# Side-chain replacements in a minibinder for thioredoxin-like protein 4A

The target is mouse thioredoxin-like protein 4A.

Target sequence: MSYMLPHLHNGWQVDQAILSEEDRVVVIRFGHDWDPTCMKMDEVLYSIAEKVKNFAVIYLVDITEVPDFNKMYELYDPCTVMFFFRNKHIMIDLGTGNNNKINWAMEDKQEMVDIIETVYRGARKGRGLVVSPKDYSTKYRY

Starting binder sequence: GSPAHAAEARAFLERFPQFRALPPEDQALFIELMRLIIADGPPREIRDLARRAYAILRRRQGDAGYPLFAGIRAAYQRLQRERRNQ

Backbone model:
Amino acid sequence: MSYMLPHLHNGWQVDQAILSEEDRVVVIRFGHDWDPTCMKMDEVLYSIAEKVKNFAVIYLVDITEVPDFNKMYELYDPCTVMFFFRNKHIMIDLGTGNNNKINWAMEDKQEMVDIIETVYRGARKGRGLVVSPKDYSTKYRY
Amino acid sequence: GSPAHAAEARAFLERFPQFRALPPEDQALFIELMRLIIADGPPREIRDLARRAYAILRRRQGDAGYPLFAGIRAAYQRLQRERRNQ
């Protein structure tokens, strides 16, 4: 499934992707296509890409190929999903204690759609932090 | 425009050979971009200037210009994080 989603191959391309979307959330999965956690996440992301296309765009980034963001975003987990809107990193309170990213394989397609939609609606109102519609504090902790 | 913010912006940018190599008209754009970032200016203006800065560096310097762009983005993200913690 990872090979079916668009990849960004250098820092320029990542920065351009984040800069270019005027009215859509930029969703970036940082990790590796071969990583089991990323493979599960990418299956979900691929399956929903068409459904969310009017308010989000999804990109994959290999953190060895593009190391430029690793320190700044603390990309030390096997799989990290982050959200950007109009050149700003959008945080989401998932109840896990880490509002900066999703760092586990979220396997439920509708949950991911709901999160992206929540990010979109909040970011359009100028919010830099949104609250997830579902609390993940009992299952996934930072 | 605070004069202190503009001076701070130039001081930051002067650290980069990529900035020093730009003509004065382009330098003025990068100074205004960084000034707005430092001043917590309107995100839409920052994005508009960042897109123009991106285009200038891609056109004039190619891949060699990336350290300047990455430096500005890193500064923006760091300041935004600090402001959210305040």

Every structure and binding outcome described here is computed rather than measured.

## Trial 1: Tyr66→Val and Phe69→Ile

The starting design is the first template, the best design so far, on which replacements are made. In its fifth helix, Tyr66 hydrogen-bonds to target Gly11 and Asp15, while binder Phe69 lies against target Trp12, Asp15 and Leu19.

With both replaced, predicted affinity falls sharply. The model cannot place the binder reliably, perhaps because short, branched side chains cannot fill the space of two rings.

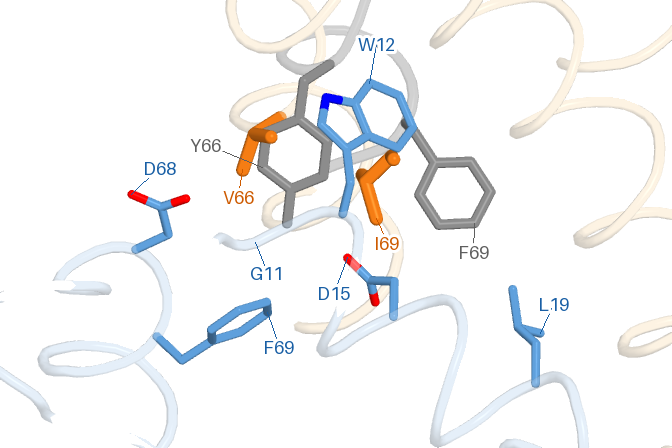
Tyr66→Val and Phe69→Ile, with old side chains in gray, new ones in orange, and target residues including Trp12, Asp15 and Leu19 in blue. Here and below, any dashes link polar atoms that lie close in one sampled model; the text counts only contacts that most of the models share.

## Trial 2: Ala50→Met, Tyr54→Trp and Phe69→Lys

In the binder's fourth helix, Ala50 grazes target Leu19 and Asn87, and Tyr54 hydrogen-bonds to the backbone of target Trp12. Binder Phe69 touches the same tryptophan.

The modelled interaction gets slightly weaker. Met50 reaches target Leu19, Trp54 loses the backbone bond, and Lys69 forms a salt bridge with target Asp15, which may partly compensate for the missing ring.

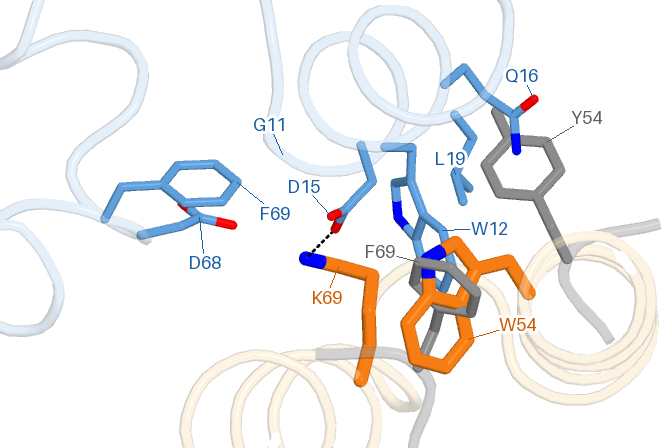
Tyr54→Trp and Phe69→Lys beside target Trp12, Asp15, Gln16 and Leu19.

## Trial 3: Ala50→Met and Tyr54→Lys

Binder Ala50 makes only marginal contact, whereas Tyr54 covers target Trp12, Gln16 and Leu19.

Predicted affinity is about unchanged, and the template stays. Lys54 still touches target Trp12 and hydrogen-bonds to Gln16, but gives up Leu19 and the backbone bond. The two replacements could be neutral or could cancel each other.

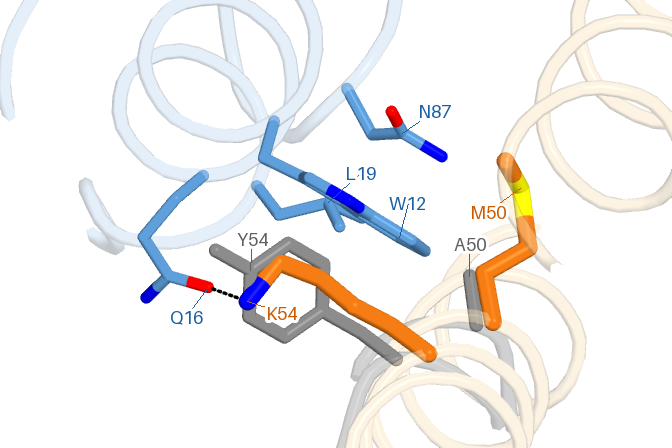
Tyr54→Lys and Ala50→Met with target Trp12, Gln16, Leu19 and Asn87.

## Trial 4: Tyr54→Ile, Gly65→Ile and Arg84→Tyr

Binder Tyr54 rests on target Trp12, which Gly65 only brushes. Binder Arg84 bonds to the backbone of target His89 but sits near the like charge of target Lys88.

The variant is about as likely to bind, by the model, and is not kept. Ile54 retains nonpolar contact, Ile65 meets target Asp68, and Tyr84 lies on target Met91, Gly128 and Leu129. Relief of repulsion may offset the lost hydrogen bonds.

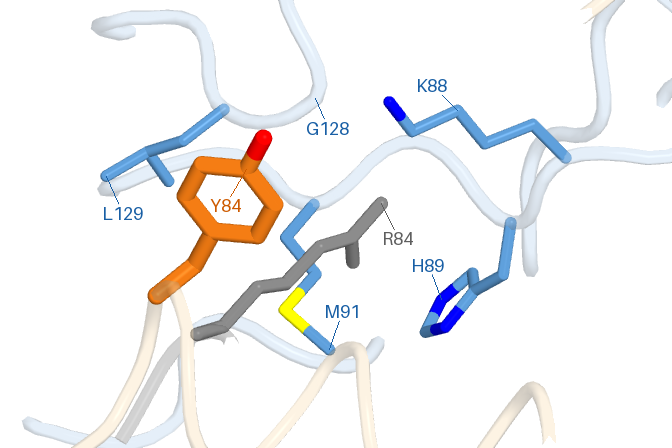
Arg84→Tyr among target Lys88, His89, Met91, Gly128 and Leu129.

## Trial 5: Arg73→Val

Binder Arg73 forms a salt bridge with target Asp15 and leans on the target's Phe69 and Met72.

The valine variant is predicted to bind far more weakly, and no dependable pose emerges. Valine has neither arginine's charge nor its reach, and either loss could be responsible.

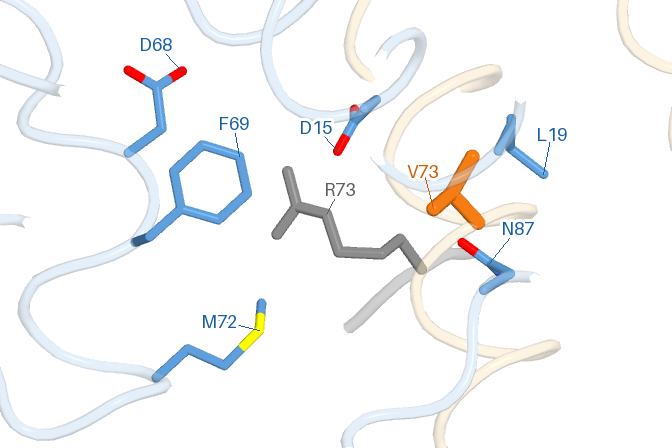
Arg73→Val with the target's Asp15, Phe69 and Met72.

## Trial 6: Arg47→Lys, Arg51→Lys and Tyr54→Arg

Binder Arg47 hydrogen-bonds to the backbone of target Leu19 and Ser20. Binder Arg51 and Tyr54 both touch that leucine.

Predicted affinity falls. Both lysines pair with target Glu22, and Arg54 bonds to target Trp12 and Gln16, but position 47 loses its backbone bonds. Added salt bridges may be a poor substitute for the hydrogen-bond geometry of a guanidinium group, although no replacement is isolated here.

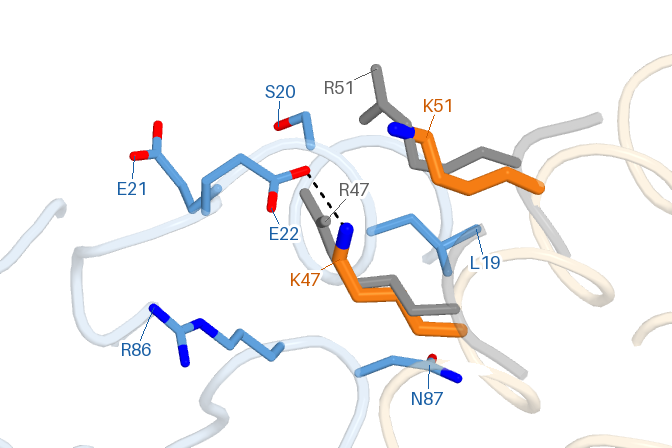
Arg47→Lys and Arg51→Lys near target Leu19, Ser20 and Glu22.

## Trial 7: Phe69→Leu

The ring of binder Phe69 spans target Trp12, Asp15 and Leu19.

With leucine, the design is much less likely to bind, by the model, and its placement becomes uncertain. Hydrophobicity alone seems insufficient in this template, which may need the ring's size or flat face.

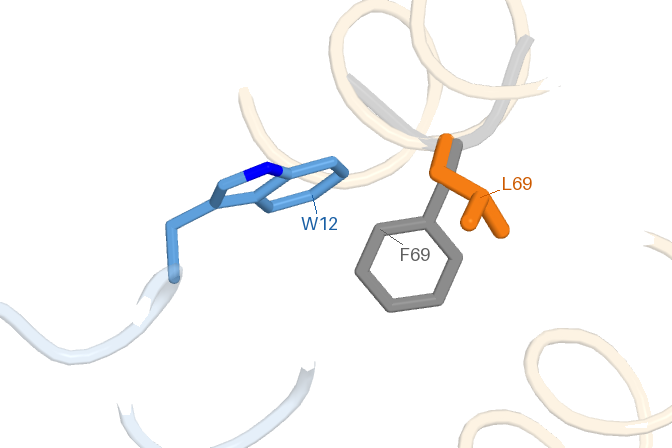
Phe69→Leu and target Trp12, with the old binder laid onto the new pose.

## Trial 8: Asp63→Met, Tyr66→Phe and Arg73→Leu

Binder Asp63 skims target Trp12, while Tyr66 and Arg73 both make polar bonds to target Asp15.

The modelled interaction gets far weaker, leaving no trustworthy contacts to inspect. Removing both the hydroxyl and the positive charge probably deprives the target's aspartate of its partners.

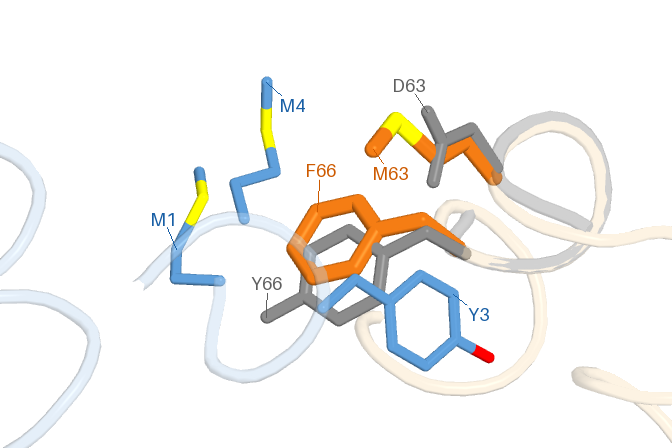
Tyr66→Phe and Asp63→Met with target Met1, Tyr3 and Met4, the old binder superimposed on the new pose.

## Trial 9: Phe69→Asn

A small amide takes the place of the binder ring that touches target Trp12, Asp15 and Leu19.

Predicted affinity falls steeply, and the model settles on no clear arrangement. Asparagine is probably too short and polar for this patch.

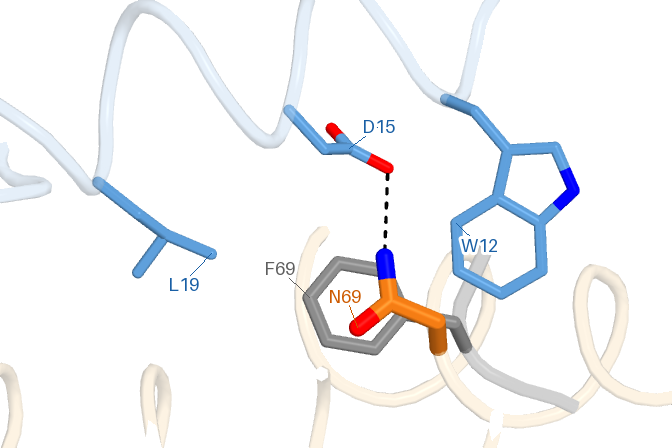
Phe69→Asn facing target Trp12, Asp15 and Leu19.

## Trial 10: Arg47→Asn and Asp63→Trp

Binder Arg47 reaches the target backbone at Leu19 and Ser20, whereas Asp63 hardly meets target Trp12.

This variant is predicted to bind much more weakly, with no reliable docking. Lost reach at position 47 is a plausible cause, but the bulky tryptophan may also interfere.

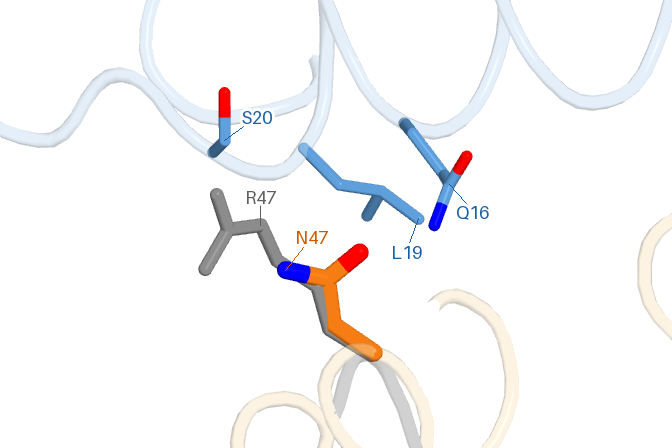
Arg47→Asn with target Gln16, Leu19 and Ser20, the old binder overlaid on the new pose.

## Trial 11: Ala50→Met

Binder Ala50, at the limit of contact with target Leu19 and Asn87, is now replaced alone.

Predicted affinity rises greatly, and this design becomes the template. Methionine also only grazes those residues, so the contacts do not explain the gain. The comparison with trial 3 suggests that Tyr54→Lys cancels this benefit there.

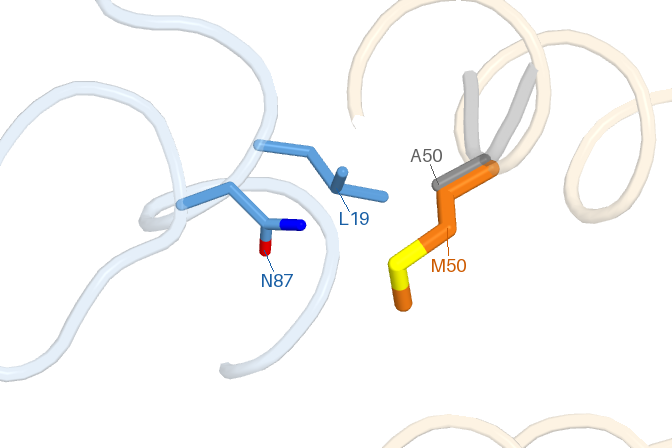
Ala50→Met near target Leu19 and Asn87.

## Trial 12: Tyr66→Val

In the new template, Tyr66 touches target Gly11, Trp12, Asp15 and Asp68, hydrogen-bonding to the glycine backbone and to Asp15.

The modelled interaction gets much weaker. Val66 touches only target Trp12, so the cost probably reflects the loss of both ring surface and hydrogen bonding.

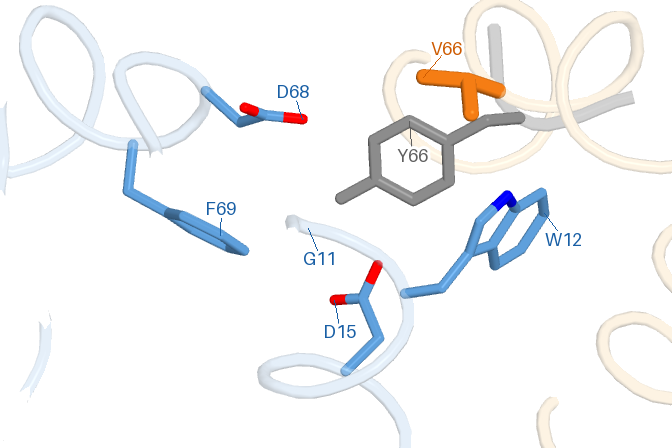
Tyr66→Val with target Gly11, Trp12, Asp15 and Asp68.

## Trial 13: Arg47→Thr and Gly62→Trp

Besides its backbone bonds, binder Arg47 now has a salt bridge with target Glu22. Gly62, in a binder loop, lightly brushes target Trp12.

By the model, binding becomes far less likely. Thr47 bonds to target Asn87 and the Trp62 backbone to target Trp12, while binder Arg51 takes up bonds to target Leu19 and Glu22. These apparently cannot make up for Arg47, though losing a flexible glycine may also matter.

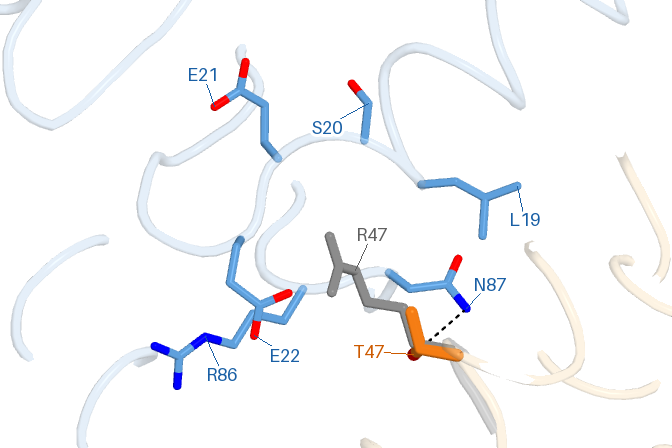
Arg47→Thr among target Leu19, Ser20, Glu22 and Asn87.

## Trial 14: Tyr54→Arg and Phe69→Leu

Both of these binder rings lie against target Trp12 and Leu19.

Predicted affinity hardly moves, and the template stays. Arg54 keeps the backbone bond to target Trp12 and adds one to Gln16, while Leu69 touches target Trp12 and Asp15. The leucine that is so costly in trial 7 is tolerated here, perhaps because Met50 or Arg54 supports the interface.

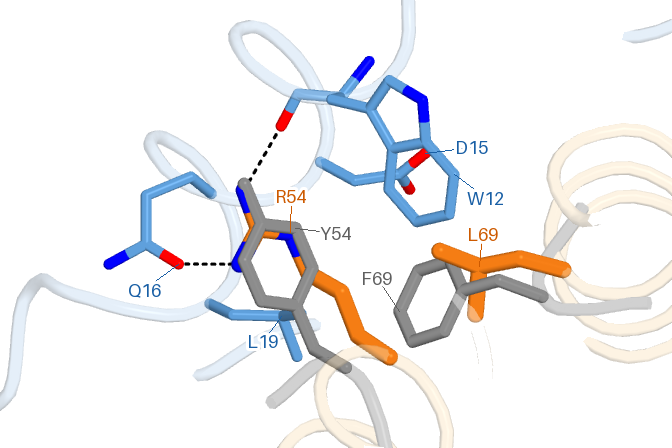
Tyr54→Arg and Phe69→Leu against target Trp12, Asp15, Gln16 and Leu19.

## Trial 15: Arg51→Lys and Arg84→Leu

In the template, Arg51 rests on target Leu19 and Arg84 on target Met91, neither in a salt bridge.

The variant is predicted to bind more tightly and becomes the template. Lys51 stays on target Leu19, Leu84 meets target Gly128, and binder Tyr76 gains contact with target Lys88. Less positive charge near that lysine may help, but neither replacement can be credited alone.

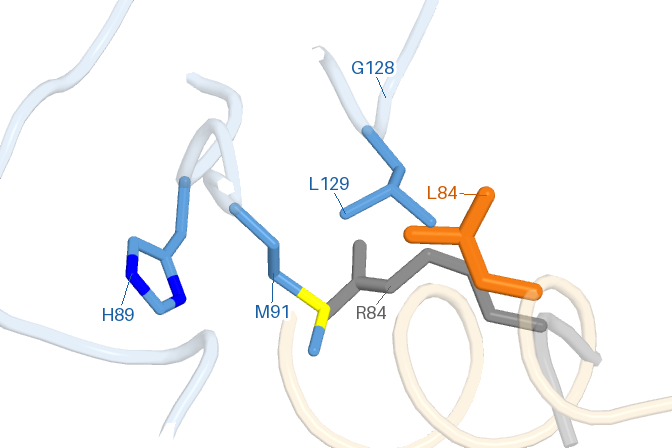
Arg84→Leu beside target His89, Met91, Gly128 and Leu129.

## Trial 16: Pro43→Asp and Leu57→Ala

Binder Pro43 and Leu57 make glancing contact with target Lys88 and Trp12, respectively.

The modelled interaction is about as strong as before, and the pair is not kept. Asp43 forms a salt bridge with target Lys88 and Ala57 settles against target Trp12. Losses elsewhere, including binder Arg47's bond to target Ser20, may balance these gains.

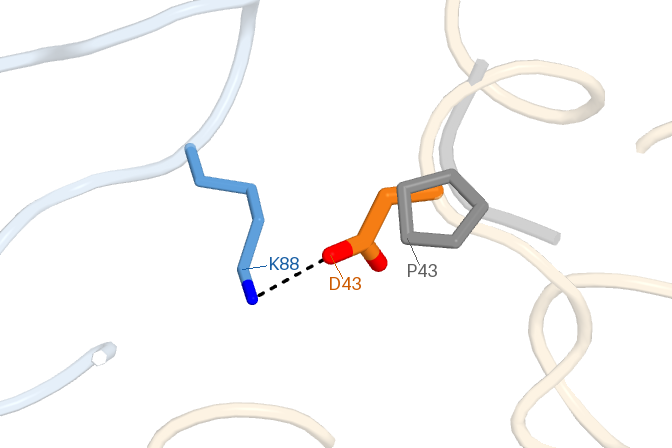
Pro43→Asp next to target Lys88.

## Trial 17: Ser2→Asp and Gln77→Glu

Binder Ser2 has no lasting target contact. Binder Gln77 touches target Met72 and bonds to the target backbone at Asn87 and His89.

Predicted affinity stays about level, leaving the template unchanged. Asp2 likewise finds no steady partner, and Glu77 trades the backbone bonds for one to target Tyr73, apparently an even exchange.

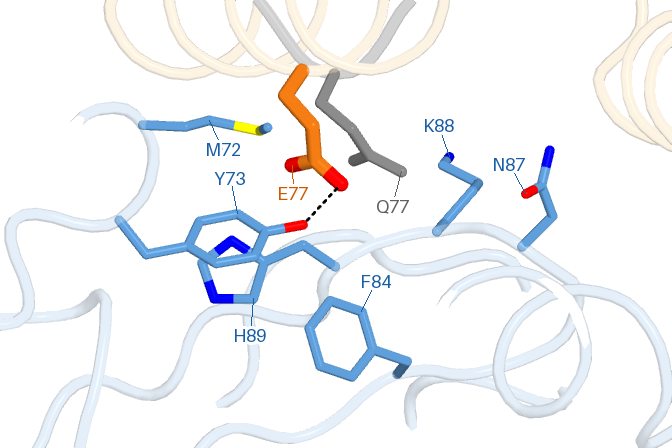
Gln77→Glu with target Met72, Tyr73, Asn87 and His89.

## Trial 18: Pro43→Asp, Gln77→Thr and Leu84→Asn

Binder Pro43 grazes target Lys88, Gln77 bonds to the target backbone on either side of that lysine, and Leu84 touches target Gly128.

Predicted affinity rises slightly, and all three replacements enter the template. Asp43 pairs with target Lys88, Thr77 rests on target Tyr73, and Asn84 bonds to the backbone of target Gly128 while touching Met91 and Leu129. The new polar bonds may contribute, although the same salt bridge accompanies no net gain in trial 16.

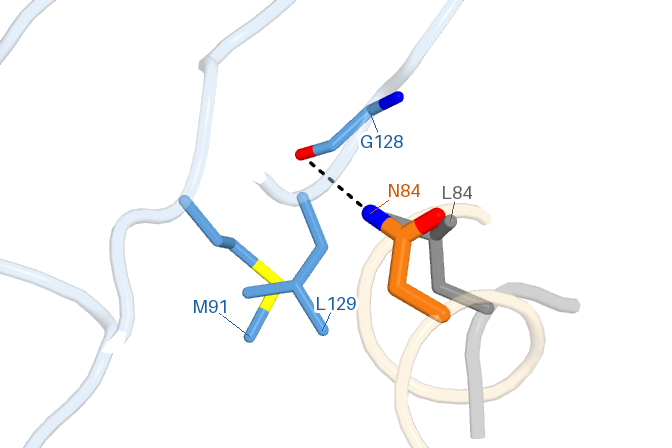
Leu84→Asn against target Met91, Gly128 and Leu129.

## Trial 19: Arg58→Val and Tyr66→Ser

Binder Arg58 and Tyr66 both touch target Trp12, and the tyrosine also bonds to target Asp15.

The design is predicted to bind more weakly and is set aside. Both new residues still touch target Trp12, and Ser66 bonds to target Asp68 instead of Asp15. A hydroxyl without the ring's reach seems unable to do tyrosine's job.

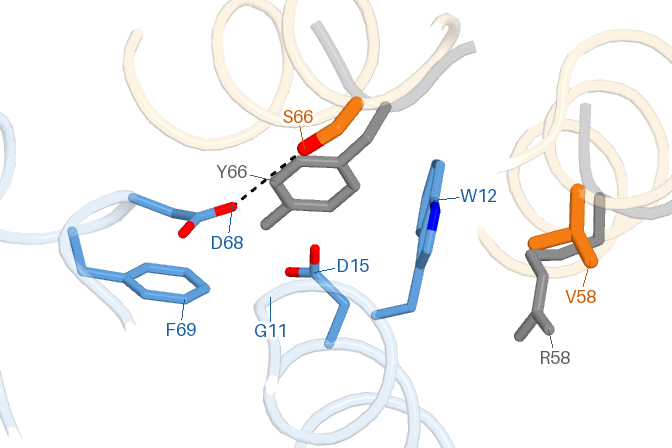
Tyr66→Ser and Arg58→Val with target Trp12, Asp15 and Asp68.

## The resulting design

The best design overall comes from trial 18 and is predicted to bind far more tightly than the start. It carries Pro43→Asp, Ala50→Met, Arg51→Lys, Gln77→Thr and Arg84→Asn.

Final binder sequence: GSPAHAAEARAFLERFPQFRALPPEDQALFIELMRLIIADGPDREIRDLMKRAYAILRRRQGDAGYPLFAGIRAAYTRLQRERNNQ

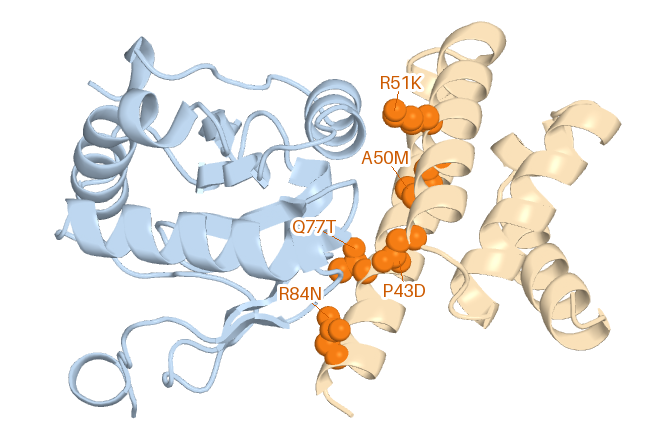
The whole final complex, with the target pale blue, the binder pale orange, and side chains that differ from the start as orange spheres.

## What the target wants from a binder

The predictions favor a binder whose fourth and fifth helices cover target Trp12 and Leu19 while supplying polar partners for target Asp15. On the binder, this means tyrosine at 66 for its ring and hydroxyl, phenylalanine at 69 for broad nonpolar contact, and arginine at 73 for the salt bridge. Arginine at 47 reaches the target's Leu19 backbone and Glu22. Methionine at 50 gives the largest predicted gain, for reasons the contacts leave open.

Binder position 54 appears more tolerant, though no variant replacing its tyrosine improves on its template. Toward the edges, the predictions favor aspartate at 43 opposite target Lys88, lysine at 51, threonine at 77 and an uncharged residue at 84, each supported only in combination.

The model argues against shortening binder positions 47, 66, 69 and 73 or removing the partners of target Asp15. Leucine at 69 is tolerated only in the variant that also has Met50 and Arg54. An extra salt bridge or hydrogen bond is no guarantee of higher predicted affinity, especially when it costs one of these central contacts.